Single changes to a nanobody modelled against a bacterial putative nucleotidyltransferase

Target, a putative nucleotidyltransferase from bacteria (possibly one domain of the protein): MKYQEVITILKDHQSELNNKGVLHAGVFGSVARGEANVHSDIDLLIDLDENKIPDLFAYANLLSYIQDLFANSQVDIANRATLKPHVRPSTEKDYLNAF

Starting nanobody, numbered sequentially along the chain: QVQLVESGGGLVQAGDSLRLSCAASGRTRGIKFLGWFRQALGKEREFVAVISWFAVLPYYTDSVKGRFTISRDNAKNTVYLQMNSLKPEDTAVYYCARTRDPNLEAFLRGSGIDYWGQGTQVTVSS

Folding the sequences together gives this model.
């Protein structure tokens, strides 16, 4: 899947993603770099509104919703607030914002 | 080609603490949930604790709430189970598990698990 398609899907579903606790979302990794193939995961970086995600069940509902948006691709979801220090520079360098 | 290896089990007395570790090798991308299950002799494997990979939100079975803490090391692909105030009823083989499946309810039932560890024995004497 190309990064333009990923960004379009995220933008088209912004209202529901916001309702489920996503403040901002975008793509990074091989899709963002234009290096993805049919086997590549889709790497998403999100910012969470923790007030809308009170427990693990609410978070799981969000994950299911996002995975369903990208039906046939495995989605890796990274939380910007908990992103590991050693991966943050490359992640932020690649990042393409959707909203 | 993922392997999960548990460690930290042993024989302890009631009231003692143990910390279990589950080290993962291989690919970790796409992981949604990691957790611990246990199986006592003659019983079914049961859910103990789960944590989300990136949201750091835990959930526990009722019998361990307040005594057990699940965590993960952000740098080392390792999940931990800190077990405090251990009771003889906690005696079991403890297994770590992980999944790329966002279905939490399936995980809690022990379904949809991508990888199981080999298990580590915890024995709590009175």
């Amino acid at each position: 899947m190309k990064y333009q398609e990923v960004i379009t899907i995220l933008k088209d579903h912004q209202s529901e993603l916001n309702n489920k606790g996503v403040l901002h979302a975008g793509v990074f990794g091989s899709v963002a770099r234009g290096e993805a193939n049919v086997h590549s995961d889709i790497d998403l970086l999100i910012d969470l509104d923790e007030n809308k995600i009170p427990d693990l069940f609410a978070y799981a509902n969000l994950l299911s919703y996002i995975q369903d948006l990208f039906a046939n691709s495995q989605v890796d979801i990274a939380n910007r607030a908990t992103l590991k220090p050693h991966v943050r520079p490359s992640t932020e360098k690649d990042y393409l914002n959707a909203f | 080609q993922v392997q999960l290896v548990e460690s930290g089990g042993g024989l302890v007395q009631a009231g003692d603490s143990l910390r279990l570790s589950c080290a993962a090798s291989g690919r970790t991308r796409g992981i949604k949930f990691l957790g611990w299950f246990r199986q006592a002799l003659g019983k079914e494997r049961e859910f103990v604790a789960v944590i989300s990979w990136f949201a750091v939100l835990p959930y526990y079975t009722d019998s361990v709430k307040g005594r057990f803490t699940i965590s993960r090391d952000n740098a080392k692909n390792t999940v931990y189970l800190q077990m405090n105030s251990l009771k003889p009823e906690d005696t079991a083989v403890y297994y770590c598990a992980r999944t790329r499946d966002p279905n939490l309810e399936a995980f809690l039932r022990g379904s949809g698990i991508d990888y199981w560890g080999q298990g580590t024995q915890v024995t709590v004497s009175s």

All structures and binding effects described here come from computation rather than measurement.

Step 1 makes the change F33→V in CDR1, where the phenylalanine rests against target L56, A60 and L63. The mutation severely compromises predicted affinity, and the starting design remains the baseline. The variant cannot be placed on the target with confidence, so its contacts are unknown. Valine is probably too short to fill the space that the ring occupies against this hydrophobic helix face.

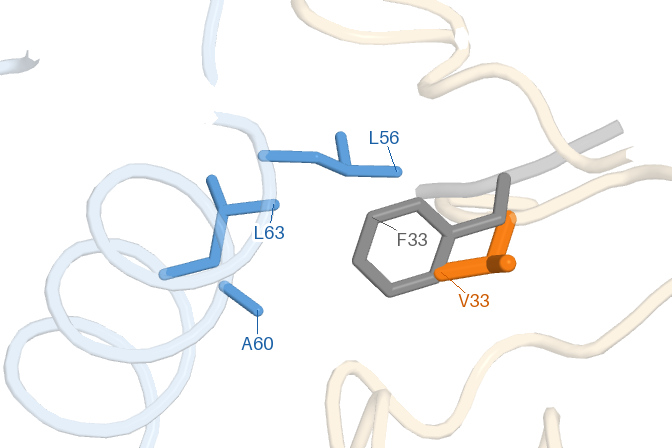
F33→V beside target L56, A60 and L63, with the old side chain in gray, the new one in orange and target residues in blue. The close-ups each come from a single predicted structure, whose polar contacts are dashed; the text follows the consensus of the predictions, so the two can differ.

Step 2 introduces R27→Q at a CDR1 position that has no consistent contact with the target. Applied to the baseline, the change is predicted to be binding-neutral and is not kept. Glutamine also stays clear of the target, which suggests that the positive charge here contributes little.

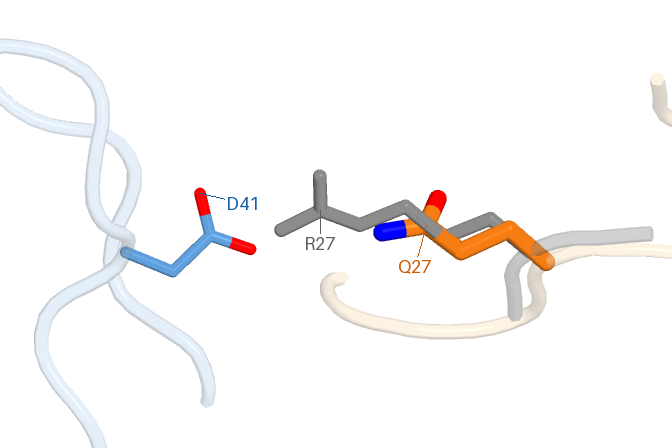
R27→Q, shown with target D41.

In step 3, R29→M replaces a CDR1 arginine that forms salt bridges with target D41, D43 and D76. Judged against the baseline, the variant's modelled hold is neither firmer nor looser, and arginine stays. Methionine only grazes D76 and cannot pair with the acidic cluster. The contacts do not explain why this costs so little, although exposed salt bridges often yield little net energy because water competes for both partners.

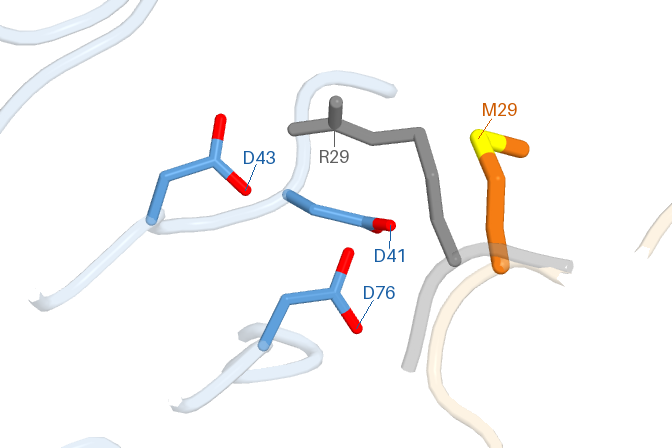
R29→M, shown with target D41, D43 and D76.

Step 4 tests L104→Q in CDR3, where leucine lies against target L56, F57 and A60. The mutation sharply lowers predicted affinity and is discarded. No reliable bound arrangement emerges for this variant. A likely cause is that an amide must give up water to sit on this nonpolar patch, whose side chains offer no hydrogen bonds in return.

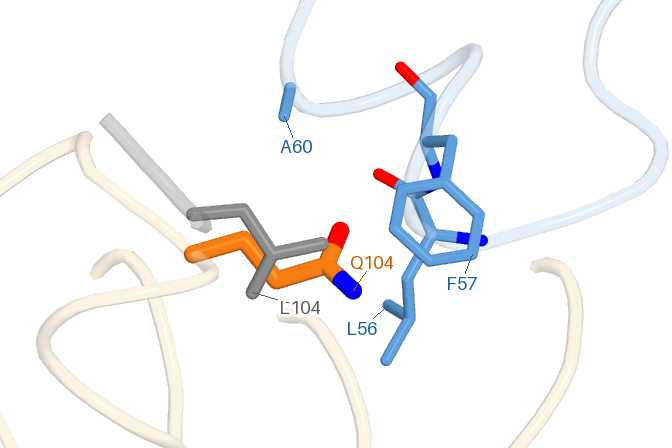
L104→Q, shown with target L56, F57 and A60.

Step 5 puts a shorter amide at the same site, L104→N, again replacing the leucine that meets target L56, F57 and A60. The change disfavors binding in the model, though less severely than glutamine, and leucine is retained. Asparagine reaches the same residues, but binder V50 loses target L56 and binder P102 loses target Q67, while binder L57 gains target D55. Since asparagine resembles leucine in shape, polarity is the probable liability.

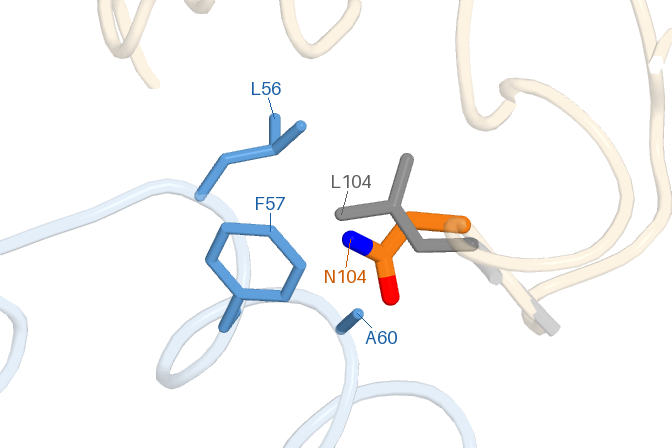
L104→N, shown with target L56, F57 and A60.

Step 6 makes A55→V in CDR2, where alanine touches target Y59. The variant's predicted grip matches that of the baseline, which stays unchanged. Valine still meets only target Y59. Nearby, binder L57 trades target Y59 for D55, and the binder's own Y59 loses target L56. The added methyl groups apparently find no new surface to cover.

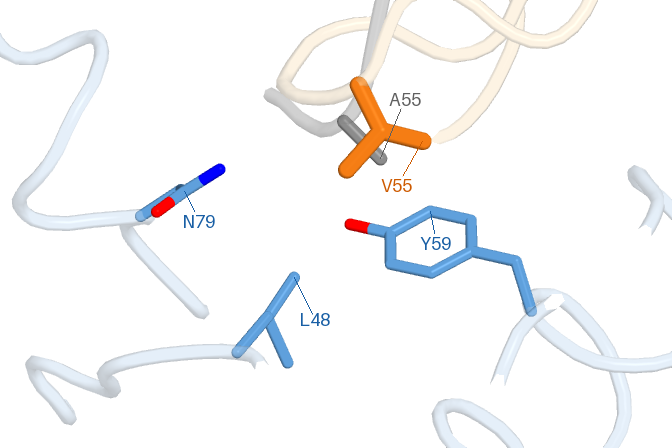
A55→V, shown with target L48, Y59 and N79.

In step 7, V56→T alters a CDR2 valine that leans on target T82. The mutation spares predicted affinity but is not carried forward. Threonine has no persistent partner on the target, while binder R29 settles against target D41 and binder L57 against target D55. The contact between valine and T82 therefore seems to be of minor value.

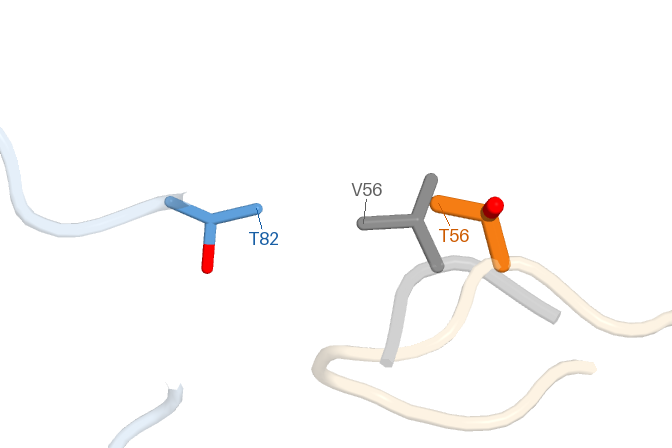
V56→T, shown with target T82.

Step 8 returns to the CDR1 arginine that lacks a stable target partner, with R27→N. Applied to the baseline, the change has no clear effect on computed binding and is set aside. Asparagine likewise makes no lasting contact. Together with the glutamine variant, this suggests that position 27 lies outside the working interface.

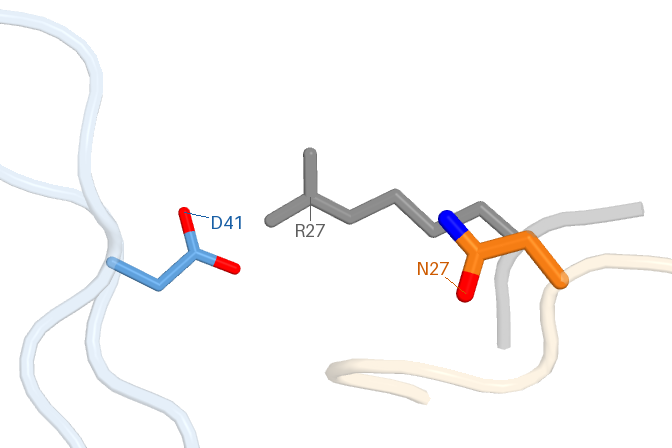
R27→N, shown with target D41.

Step 9 examines F33→Y, adding a hydroxyl to the CDR1 ring that contacts target L56, A60 and L63. The variant is predicted to hold the target about as firmly as the baseline, so phenylalanine stays. Tyrosine keeps L56 and L63 but no longer meets A60. Set beside the valine result, this implies that the site needs a large side chain such as an aromatic ring and can accommodate a polar tip.

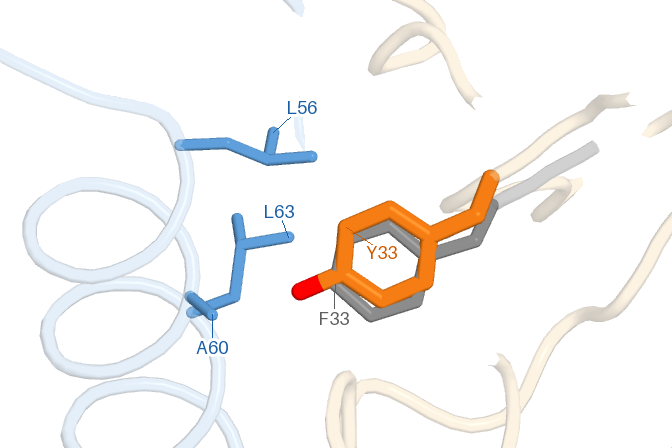
F33→Y, shown with target L56, A60 and L63.

Step 10 applies S52→A to a CDR2 serine adjoining target Y59. The mutation leaves modelled affinity essentially intact and is not adopted. Alanine preserves the contact, and binder L57 picks up target D55. The serine hydroxyl appears dispensable, with either small residue fitting beside the target's ring.

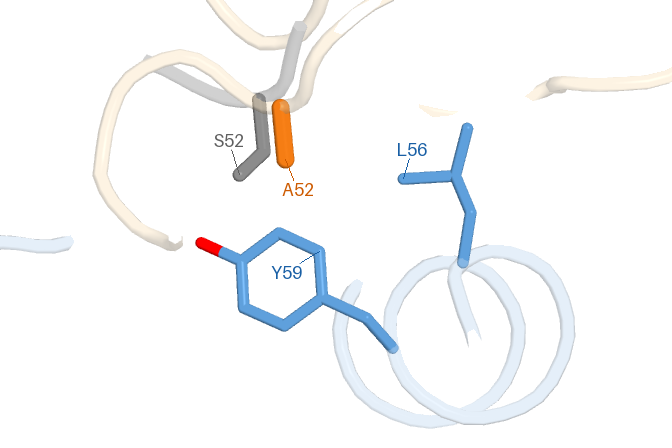
S52→A, shown with target L56 and Y59.

Step 11 makes F54→Q in CDR2. The phenylalanine lies against target I77 and A78, and its main chain forms hydrogen bonds with target N79 and T82. Applied to the baseline, the change favors predicted binding, and this variant becomes the new baseline. Glutamine retains I77, A78 and the main-chain bond to N79, loses the bond to T82, and adds a hydrogen bond to the backbone of N79. Binder L57 also gains target D55, but that contact has appeared in variants with no benefit. The likelier explanation is that the amide satisfies a backbone polar group on the target strand, which a phenyl ring cannot do.

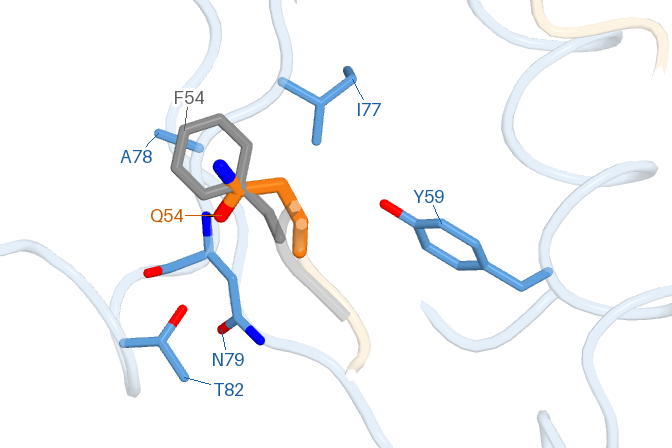
F54→Q, shown with target Y59, I77, A78, N79 and T82.

In step 12, L108→I alters a CDR3 leucine in contact with target F57. Judged against the baseline, which now carries Q54, the modelled hold is much the same, and leucine is kept. Isoleucine also meets F57. Binder Q54 regains the main-chain bond to target T82 but loses target A78 and its bond to the N79 backbone. Either aliphatic isomer seems adequate against the F57 ring.

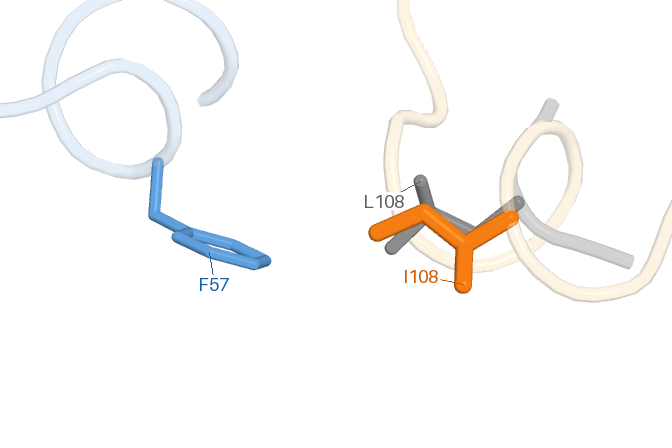
L108→I, shown with target F57.

Step 13 introduces A55→I at the CDR2 alanine that touches target Y59. The mutation boosts predicted affinity and joins Q54 in the baseline. Isoleucine keeps target Y59 and extends to target E50 and I53. Binder Q54 gains a hydrogen bond to the backbone of target I77, while framework N74 loses target K84. The longer side chain probably buries surface that alanine and valine cannot reach, although valine was tested beside F54, so that comparison is imperfect.

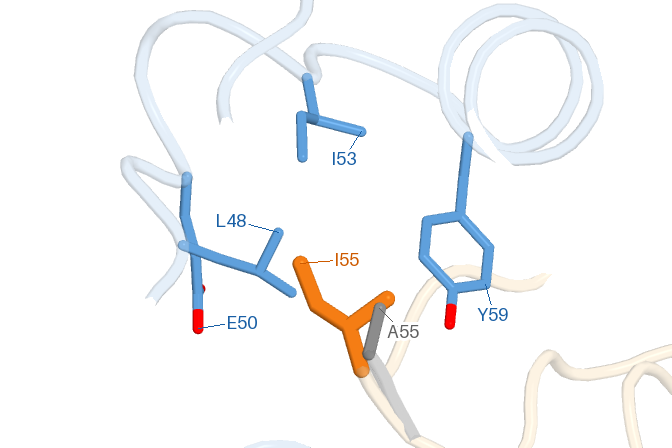
A55→I, shown with target L48, E50, I53 and Y59.

Step 14 tests L57→E in CDR2, where leucine spans target D55, L56 and Y59. The change disfavors computed binding relative to the baseline and is dropped. Glutamate makes only a marginal contact with L56. Binder Q54 gains target Y59 and N79, but the hydrogen bond from framework N77 to target K84 disappears, as does the salt bridge from CDR3 R100 to target D76. The loss plausibly reflects both the removal of hydrophobic cover and the placement of a negative charge near D55.

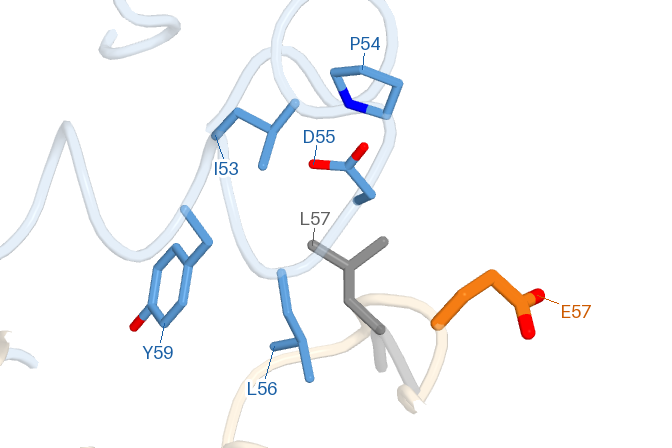
L57→E, shown with target I53, P54, D55, L56 and Y59.

Step 15 makes I55→L, exchanging the CDR2 isoleucine that contacts target E50, I53 and Y59 for its isomer. The variant's predicted hold is neither tighter nor weaker, and isoleucine remains. Leucine keeps these partners and adds target L48, while binder Q54 loses its bond to the backbone of target I77. Reach and hydrophobicity appear to matter more here than the position of the branch.

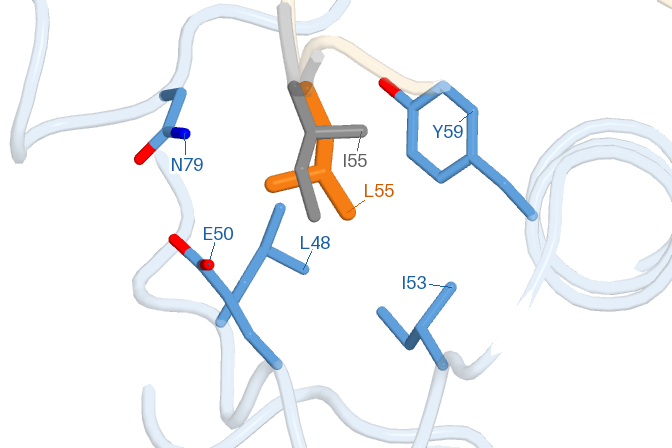
I55→L, shown with target L48, E50, I53, Y59 and N79.

In step 16, R29→Q replaces the CDR1 arginine, which in the present baseline forms a salt bridge with target D43 and lies against target D76. The mutation spares modelled affinity and is not retained. Glutamine hydrogen-bonds to D43 and still touches D76, while the bond from binder Q54 to the target I77 backbone is lost. Because methionine was also tolerated, neither charge nor hydrogen bonding seems essential at this position.

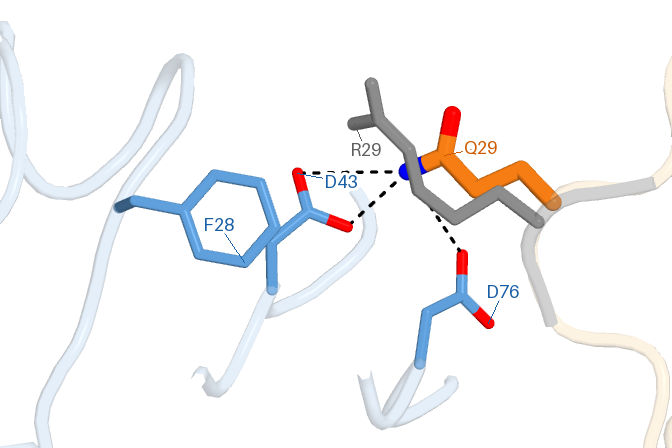
R29→Q, shown with target F28, D43 and D76.

Step 17 applies L104→V to the CDR3 leucine seated against target L56, F57 and A60. The change is predicted to be binding-neutral, leaving the baseline as it is. Valine maintains the same partners, although binder F33 loses target L63 and binder Q54 loses its bond to the target I77 backbone. Tolerance of valine, but of neither amide, suggests that nonpolar character matters more here than exact size.

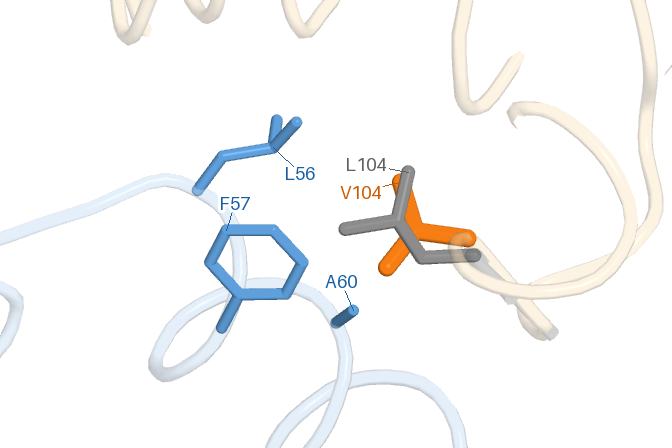
L104→V, shown with target L56, F57 and A60.

The best design overall carries F54→Q and A55→I. It is predicted to bind far better than the starting nanobody, and its interface is modelled with confidence.

Final sequence: QVQLVESGGGLVQAGDSLRLSCAASGRTRGIKFLGWFRQALGKEREFVAVISWQIVLPYYTDSVKGRFTISRDNAKNTVYLQMNSLKPEDTAVYYCARTRDPNLEAFLRGSGIDYWGQGTQVTVSS

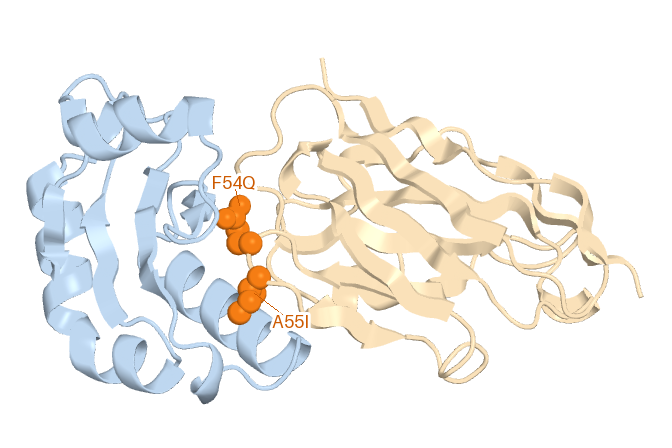
The final complex, with the target in pale blue, the binder in pale orange and the side chains that differ from the start as orange spheres.

For this target, the predictions favor hydrophobic coverage of the helical surface formed by its L56, F57, Y59, A60 and L63. Binder position 33 suits an aromatic ring, either phenylalanine or tyrosine, position 104 a nonpolar residue such as leucine or valine, and position 57 leucine over glutamate. Leucine and isoleucine serve equally at 108. In CDR2, the predictions further favor glutamine at 54, hydrogen-bonded to the target backbone at I77 and N79, and isoleucine or leucine at 55, long enough to reach target E50 and I53.

Binder positions 27, 29, 52 and 56 tolerate the changes tried, even where salt bridges are lost. Binder K32, R100 and P102 also contact the target in the final model, but their importance is untested. The changes that the predictions advise against are shrinking the ring at 33 to valine, placing an amide at 104, and introducing an acidic side chain at 57 beside target D55.